# Antibody recognition of an acidic site on a phage connector protein

The most distinctive residue of this site was an aspartate in a loop, which the starting antibody met with both backbone hydrogen bonds and a salt bridge. It belonged to the target, the phage gp6-like head-tail connector protein from Limosilactobacillus mucosae. All structures here, and all verdicts on whether a mutation helped, hurt or preserved binding, were computed rather than measured.

Target sequence: MLTEQFYKHWSGDKLDSIQCDTRFVDDINDDLQYFIDAETGMCCDDGYTRDELSLYVDDDKLIDEIMKVACHRYGCEMFGDEIRAEHPEQVLQAMMTVYAWIVFSKEMK

Starting antibody Fv: VH: QVQLVETGGGLVQPGGSLRLSCEASEITSDSSSATWVRQAPGKGLEWVSLIRGRRGVYLSDSLKGRFTVSRDNSKNTMNLEMNSLRAGDTAVYYCARNGEKKPGILDVWGQGTTVTVSS VL: AIQLTQSPSSLSASVGDRVTITCQATHDIYDLLNWYQQKPGKAPKLLIYDATTLHTGVPSRFSGSGFGTTFTFTISSLQPEDIATYFCHQFNGSRGIFGPGTKVEIK

Computed backbone of the complex, before any changes:
């Protein structure tokens, strides 16, 4: 199972989204999550990946280029700061591609 | 100029429940995260939870199943639901936010609210 | 999960002394380490973020260094108002953790 644990997020009585914890980790061994929109079923990263990339890169143009490449590779799109795709595997692979870039950029100096 | 106020603390018996709220004195677009941090009497600081982004909630592993965190972005508020309380949950609970800094760099702190779990 | 340790757990020094506190992480956290000061009965106060950057309004006698797993916090000339407990803190986007703290007193 890709998801170890999930949390339902409600807006009043209406299910808004599901937060899904995974066994995958980011560049410093913190757990990764993805989210499922309850109405559309689309998966996203809630903007987490771009946010994390911004800890290491100050150039917004470079950030956007990195995110674009990762998303294109796995059939994802950027919606605002979010990685979005139909399937969670697509979102997770795009996220981990960005983390691989961070690891190499920091550790191959 | 932004101030954080925690409310909802008090005395509760073991097994009881409390709801803490953190309210900002004014709504600002600068902060992208908010954090609960607790401190037991005479002890260090313990991270409890984080909210960030539009949806993300993150909770300390040791508190999952007993505590939940929720948010109201329109009011710039964060809530901590504490259930199945134990003596070890006795602490001052602080709300903190990143202000204009990156998420999790806590440069704005409330005064804290005290939770006492006593039989 | 990442663990933080601090040394020493407490220290006493004279006014004007140089004080150094060490924080150790179990995993490489790059420069994602912050330092906080907490005076008795008060909320913590941010001093240093991203290992080396002084927060606005923090006196220049405070400094931080380190990258990876080992970090140091230094007060170049201890002042009476620096009596406090000092905490290192790691944050990486979804989780945070504090070190156990170092209590600093004046002799």
């Amino acid at each position: 199972m890709l998801t170890e644990q999930f949390y339902k997020h409600w807006s009043g009585d209406k299910l808004d989204s599901i937060q899904c914890d995974t066994r995958f980790v980011d560049d410093i061994n913190d757990d990764l999550q993805y989210f499922i929109d309850a109405e559309t079923g689309m998966c996203c990263d809630d903007g987490y990946t771009r946010d994390e990339l911004s800890l290491y890169v100050d150039d917004d143009k470079l950030i956007d280029e990195i995110m674009k490449v990762a998303c294109h590779r796995y059939g994802c799109e950027m919606f605002g700061d979010e990685i979005r795709a139909e399937h969670p595997e697509q979102v997770l692979q795009a996220m981990m591609t960005v983390y691989a870039w961070i690891v190499f950029s920091k550790e191959m100096k | 100029q932004v101030q954080l106020v925690e409310t909802g603390g008090g005395l509760v018996q073991p097994g009881g429940s409390l709801r803490l709220s953190c309210e900002a004195s004014e709504i600002t677009s600068d902060s992208s995260s908010a954090t609960w941090v607790r401190q037991a009497p005479g002890k260090g600081l313990e991270w409890v939870s984080l909210i960030r982004g539009r949806r993300g909630v993150y909770l300390s592993d040791s508190l999952k199943g007993r505590f939940t965190v929720s948010r109201d972005n329109s009011k710039n508020t964060m809530n901590l639901e504490m259930n199945s309380l134990r003596a070890g949950d006795t602490a001052v609970y602080y709300c903190a936010r990143n202000g204009e800094k990156k998420p999790g760099i806590l440069d704005v702190w409330g005064q804290g609210t005290t939770v006492t779990v006593s039989s | 999960a990442i663990q933080l340790t601090q040394s020493p757990s407490s220290l006493s020094a004279s006014v004007g002394d140089r004080v150094t506190i060490t924080c150790q992480a179990t995993h490489d956290i790059y420069d994602l380490l912050n330092w906080y000061q907490q005076k008795p009965g008060k909320a913590p106060k941010l001093l240093i973020y991203d290992a080396t950057t002084l927060h606005t309004g923090v006196p220049s006698r405070f400094s931080g260094s380190g990258f990876g797993t080992t970090f140091t916090f230094t007060i170049s000339s201890l002042q009476p108002e620096d009596i406090a407990t000092y905490f290192c803190h790691q944050f990486n986007g979804s989780r945070g953790i504090f070190g156990p703290g170092t209590k600093v007193e004046i002799k």

Numbering runs sequentially along each chain and follows no antibody scheme. The aspartate was target D46, held by heavy-chain R54, R55 and G56 in CDR-H2. Nearby, heavy-chain R52 lay against target Y48 and paired with target D51 and E52. Light-chain Y30 and L32 in CDR-L1 covered a more hydrophobic surface that included target I28, L55 and Y56, while CDR-L3 faced target D30 and D31.

## 1. Heavy-chain G99S/light-chain S94R

Following heavy-chain G99S/light-chain S94R, predicted affinity increased relative to the starting design. Light-chain S94, in CDR-L3, had hydrogen-bonded to target D30. The longer arginine lay against that residue and reached target Q33 with a hydrogen bond, although light-chain R95 lost its backbone bond to target D30.

Heavy-chain position 99, in CDR-H3, made no lasting contact as glycine or serine. An arginine beside an acidic loop seemed the likelier contributor, but the mutations were not tested separately. Both were carried forward.

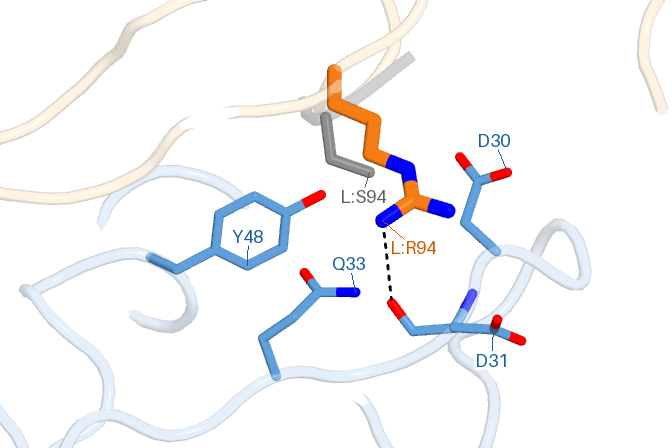
Light-chain S94R, with the old side chain in gray, the new one in orange, and target D30, D31, Q33 and Y48 in blue. In every panel, a dashed line is a polar contact in that particular model; the text goes by what most predictions agree on, which may be fewer bonds.

## 2. Heavy-chain R52F/light-chain L32V

With heavy-chain R52F/light-chain L32V, affinity was expected to fall far below that of the best design so far. The candidate could not be placed reliably on the target, so only the old contacts offered clues. Phenylalanine could not replace the salt bridges from heavy-chain R52 to target D51 and E52, and valine had less reach than light-chain L32, which had rested on target L55 and Y56. Either loss could have mattered, and neither mutation was kept.

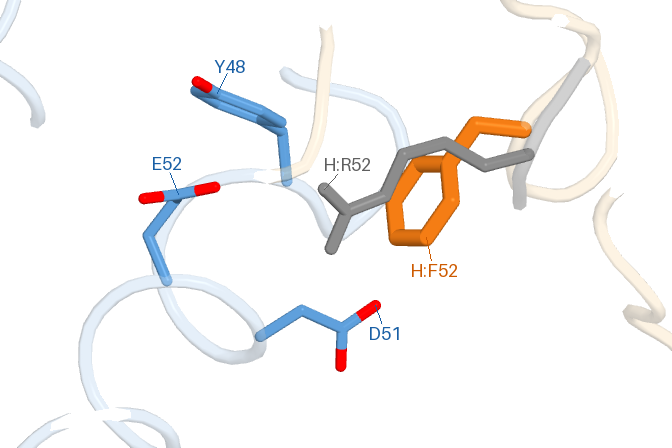
Heavy-chain R52F, shown with target Y48, D51 and E52.

## 3. Light-chain L32F/G93F

As I read the prediction, light-chain L32F/G93F was a loss for binding. Light-chain F32 covered target L55 and Y56 as the leucine had, but neighbouring light-chain Y30 lost its contact with target Y56. In CDR-L3, light-chain G93 had made a backbone hydrogen bond to target E52, whereas the phenylalanine lay across target Y48, D51, E52 and L55. The added rings may have disturbed the existing fit more than they improved it. The pair was dropped.

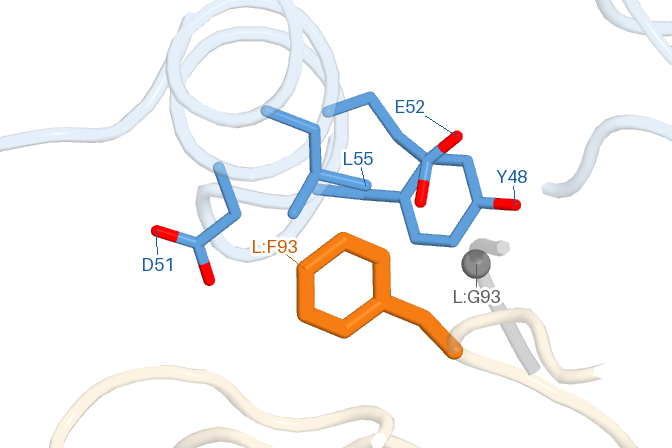
Light-chain G93F, shown with target Y48, D51, E52 and L55.

## 4. Light-chain D31N

Given light-chain D31N, the model expected weaker binding than for the best design so far. Neither side chain at this CDR-L1 position held a steady contact with the target, and the only change elsewhere was a new hydrogen bond from heavy-chain Y58 to target Q33. Removing a negative charge might have seemed helpful against so acidic a site, and the contacts did not explain the loss. The aspartate stayed.

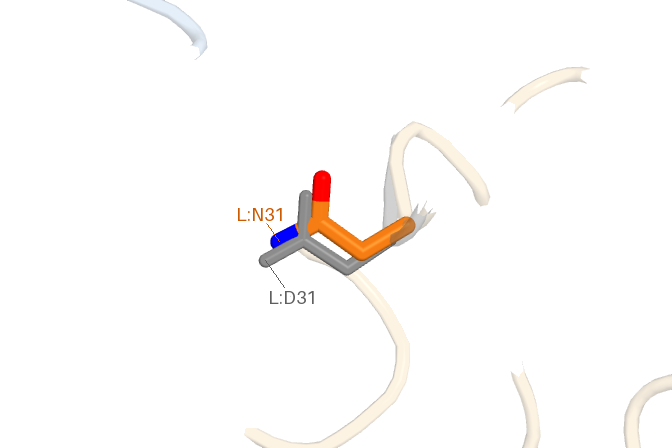
Light-chain D31N, with the old binder laid onto the new pose and no target residue close enough to draw.

## 5. Heavy-chain G56L/light-chain R95H

Computed binding for heavy-chain G56L/light-chain R95H showed a large loss relative to the best design so far. No trustworthy model of the complex emerged. Heavy-chain G56 had bonded to target D46 through its backbone, and leucine might have crowded that spot or resisted a conformation that comes easily to glycine. Light-chain R95 had formed a salt bridge with target D30, which a shorter, mostly neutral histidine would struggle to keep. This candidate could not separate the two effects, and it was set aside.

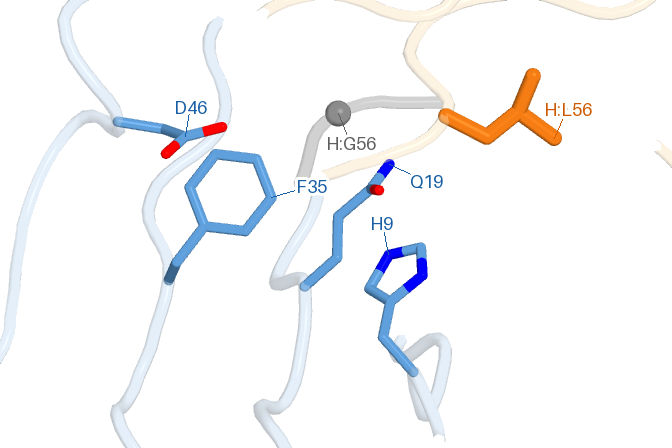
Heavy-chain G56L, shown with target H9, Q19, F35 and D46.

## 6. Heavy-chain S33K

In the presence of heavy-chain S33K, modelled binding appeared diminished. The CDR-H1 serine had no stable target contact, while the lysine formed a salt bridge with target D51. Other contacts appeared too, including a salt bridge from heavy-chain K102 to target D58.

In CDR-H2, however, heavy-chain R52 lost its salt bridge with target E52, and heavy-chain R54 lost both its pairing with target E82 and its backbone bond to target D46. I suspect that a cation approaching an aspartate already engaged by heavy-chain R52 unsettled that loop. The serine was retained.

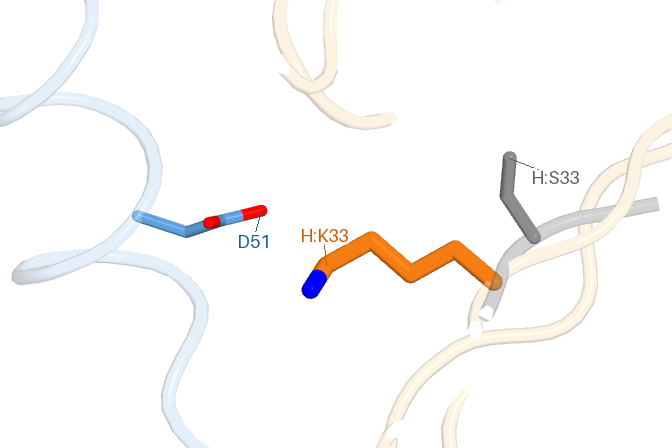
Heavy-chain S33K, shown with target D51.

## 7. Heavy-chain R55F/light-chain G93V

After heavy-chain R55F/light-chain G93V, predicted affinity rose far above that of the best design so far. Heavy-chain R55 had paired with target D46 and E82, but had also sat close to the positive charge of target R84. Phenylalanine removed that apposition, kept the backbone bond to target D46, and spread over target D16, S17, F35, D37, C44 and D46. Acidic as it was, this surface apparently offered a good seat for a ring.

Light-chain V93 exchanged the glycine's backbone bond for packing against target Y48, D51 and E52, with less bulk than the phenylalanine tried earlier. Elsewhere, heavy-chain R54 gained a salt bridge with target D37, and light-chain R94 a hydrogen bond to target Y48. Heavy-chain R52 lost its pairing with target E52 but bonded to the backbone of target D46. Neither mutation could be credited alone, and both were carried forward.

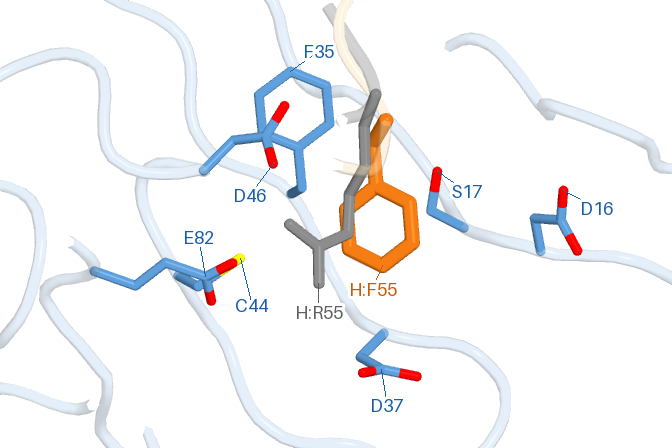
Heavy-chain R55F, shown with target D16, S17, F35, D37, C44, D46 and E82.

## 8. Heavy-chain D30S

With heavy-chain D30S, affinity was expected to stay about where it was. This CDR-H1 position made no persistent contact before or after the mutation, so its charge probably lay too far from the target's acidic groups to matter much. The best design so far remained unchanged.

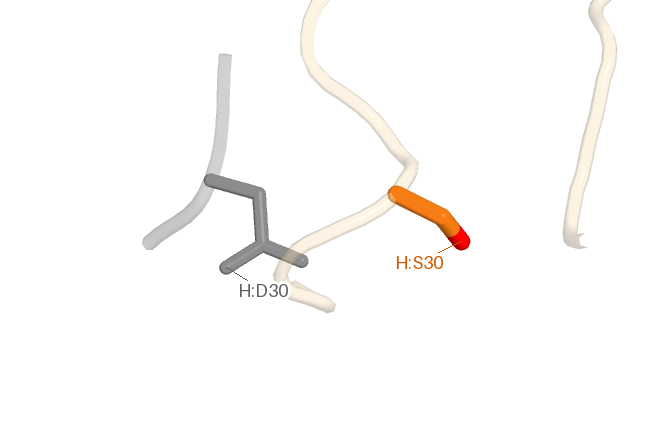
Heavy-chain D30S, with the old binder superposed on the new pose and no target residue near enough to show.

## 9. Light-chain N92T

On my reading of the model, light-chain N92T was a gain for binding. The CDR-L3 asparagine had touched target I28 and hydrogen-bonded to target D30. Threonine kept only the contact with target I28, while light-chain R94 gained a salt bridge with target D30. Hydrogen bonds were lost from heavy-chain K102 to the backbone of target L55 and from light-chain Y30 to target E107.

Threonine's methyl group plausibly suited the isoleucine, and releasing the aspartate may have let a charged partner take over. The mutation was carried forward.

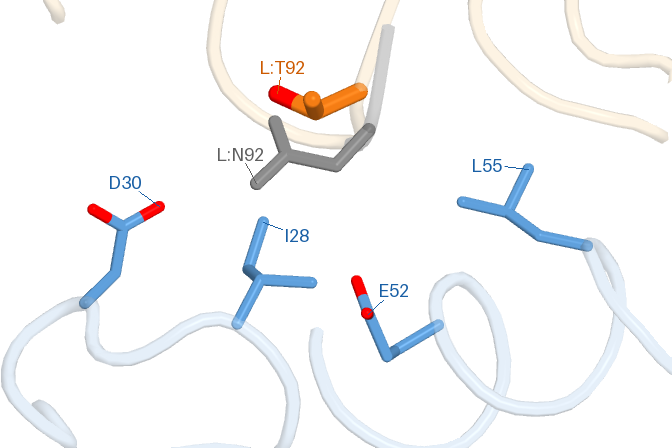
Light-chain N92T, shown with target I28, D30, E52 and L55.

## 10. Heavy-chain G53L/light-chain R95H

Given heavy-chain G53L/light-chain R95H, the model expected diminished binding. The histidine touched and hydrogen-bonded to target D30 but lacked the arginine's salt bridge. In CDR-H2, heavy-chain G53 had only grazed target D46. Leucine found no steady contact, and adjacent heavy-chain R54 lost its backbone bond to that aspartate.

New hydrogen bonds from heavy-chain V57 to target Q19 and from light-chain R94 to target Q33 apparently did not compensate. Either the lost charge or a disturbed loop could have been responsible, and both mutations were discarded.

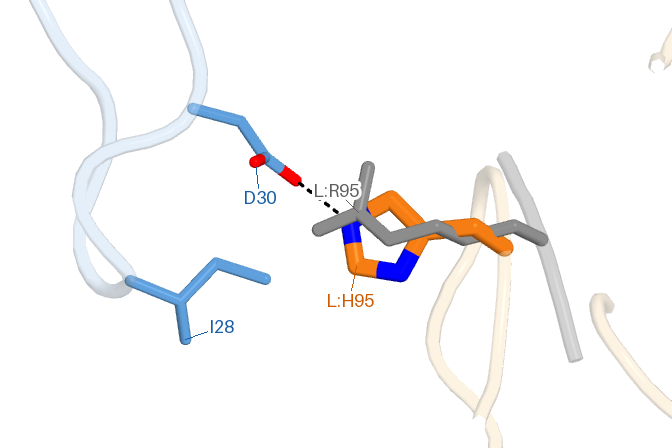
Light-chain R95H, shown with target I28 and D30.

## 11. Heavy-chain R54F/P103M

For heavy-chain R54F/P103M, the computed result was a large loss of binding against the best design so far. Heavy-chain F54 kept the backbone bond to target D46 but gave up the arginine's salt bridges with target D37 and E82, and heavy-chain F55 lost contact with target D37. In CDR-H3, heavy-chain P103 had rested on target D51 and L55, whereas methionine touched only the aspartate.

The same arginine-to-phenylalanine exchange had been part of a gain one position along, but here the ring found no new packing to offset the lost salt bridges. Removing proline's rigidity may have added to the cost. Neither mutation was kept.

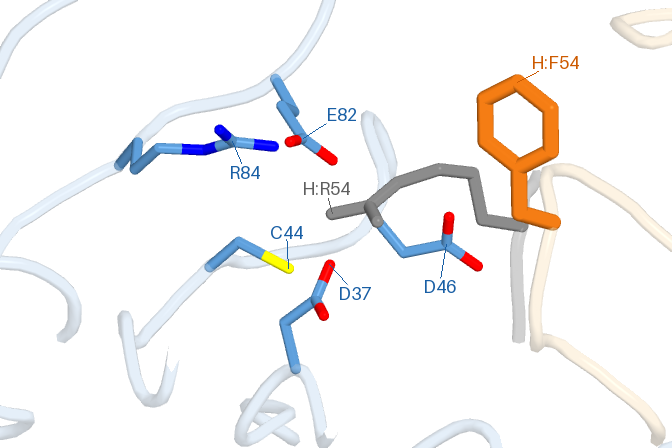
Heavy-chain R54F, shown with target D37, C44, D46, E82 and R84.

## 12. Heavy-chain F55P/K101N

With heavy-chain F55P/K101N present, modelled binding appeared greatly diminished. Of the phenylalanine's broad footprint, proline retained only target D16, and the antibody shifted on the target. Heavy-chain positions 55 and 56 both lost their backbone bonds to target D46, consistent with proline lacking an amide hydrogen and restricting the loop's shape. Heavy-chain R54 found new salt bridges with target D16 and D46, evidently to little avail.

Heavy-chain position 101, in CDR-H3, had no stable contact either way. That made proline my main suspect, although it was not tested alone. The candidate was dropped.

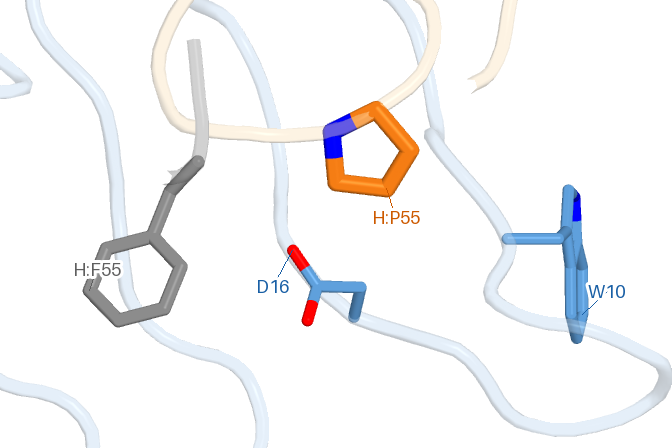
Heavy-chain F55P, with the old binder laid onto the new pose and target W10 and D16 drawn.

## 13. Heavy-chain R52M/R54Q

Following heavy-chain R52M/R54Q, predicted affinity decreased sharply from that of the best design so far. Heavy-chain R52 had paired with target D46 and D51, bonded to the backbone of target D46 and G47, and leaned on target Y48. Methionine merely brushed this region. Heavy-chain Q54 kept the backbone bond to target D46 but lost the salt bridges with target D37 and E82, and light-chain R94 also let go of target D30.

Both replacements were long and flexible, which suggested that the site needed arginine's charge and hydrogen-bond donors at one or both positions. The arginines stayed.

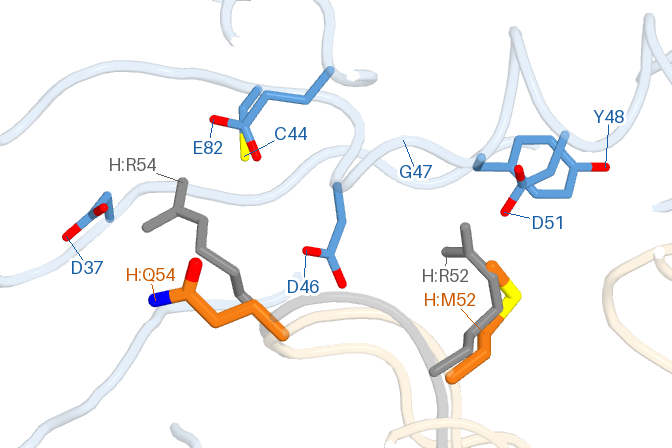
Heavy-chain R52M/R54Q, shown with target D37, C44, D46, G47, Y48, D51 and E82.

## 14. Heavy-chain G53L/light-chain D31E

With heavy-chain G53L/light-chain D31E, affinity was expected to decrease. Light-chain position 31 only skimmed target L55, whether as aspartate or glutamate. Heavy-chain L53 again lost the glycine's glancing contact with target D46, and heavy-chain R54 again lost its backbone bond there. Seeing the same disturbance with different partner mutations suggested that the leucine distorted CDR-H2, though the glutamate could also have contributed. Neither was carried forward.

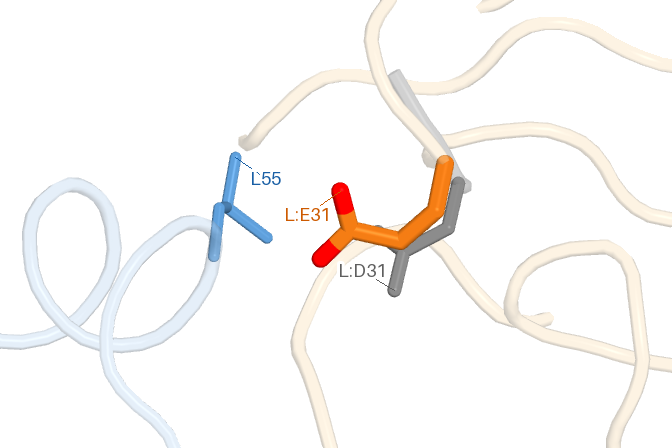
Light-chain D31E, shown with target L55.

## 15. Heavy-chain G56T

As I saw it, heavy-chain G56T was a predicted loss for binding. Threonine preserved the glycine's backbone bond to target D46 and added a side-chain hydrogen bond to the same residue. However, heavy-chain R52 lost its salt bridge with target D46, and light-chain R94 its hydrogen bond to target Y48. The hydroxyl may have displaced a more valuable partner from an already crowded carboxylate. The glycine was retained.

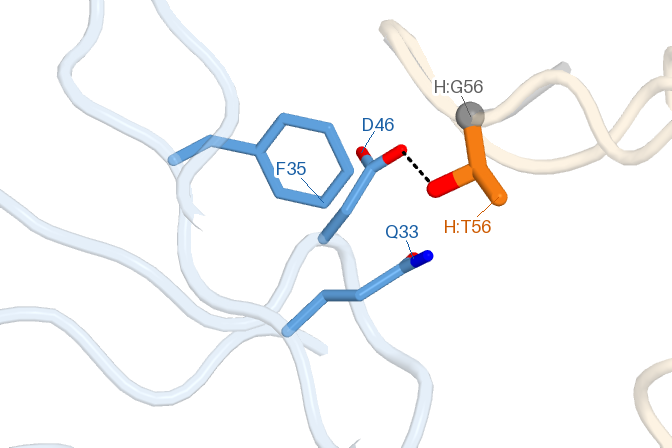
Heavy-chain G56T, shown with target Q33, F35 and D46.

## The final design and what the target favored

The best design overall was candidate 9, which carried heavy-chain R55F/G99S and light-chain N92T/G93V/S94R. It was predicted to bind far better than the starting antibody, and its interface was modelled with confidence.

Final sequence: VH: QVQLVETGGGLVQPGGSLRLSCEASEITSDSSSATWVRQAPGKGLEWVSLIRGRFGVYLSDSLKGRFTVSRDNSKNTMNLEMNSLRAGDTAVYYCARNSEKKPGILDVWGQGTTVTVSS VL: AIQLTQSPSSLSASVGDRVTITCQATHDIYDLLNWYQQKPGKAPKLLIYDATTLHTGVPSRFSGSGFGTTFTFTISSLQPEDIATYFCHQFTVRRGIFGPGTKVEIK

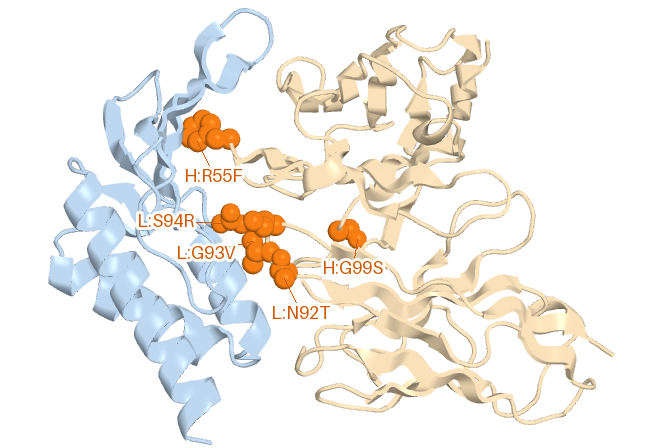
The whole final complex, with the target in pale blue, the binder in pale orange, and side chains that differ from the start as orange spheres.

The predictions favored a CDR-H2 that held target D46 through the backbone of heavy-chain positions 54 to 56. Around that grip, they favored arginines at heavy-chain 52 and 54 to pair with target D37, D46, D51 and E82, an aromatic ring at heavy-chain 55 over target F35 and C44, and glycines at heavy-chain 53 and 56. Heavy-chain V57, Y58 and P103 supplied further packing.

In the light chain, the preferred design placed compact, branched side chains at 92 and 93, against target I28 and Y48 respectively, and arginines at 94 and 95 beside target D30. Light-chain Y30 and L32 covered the patch around target L55 and Y56. Several of these preferences came from paired mutations and so remained inferences.

The predictions disfavored candidates that neutralized heavy-chain R52 or R54, put proline at heavy-chain 55, or enlarged the CDR-H2 glycines. They also argued against adding a partner to an acidic residue that was already engaged, as heavy-chain K33 and T56 did, since each new bond came at the expense of existing ones.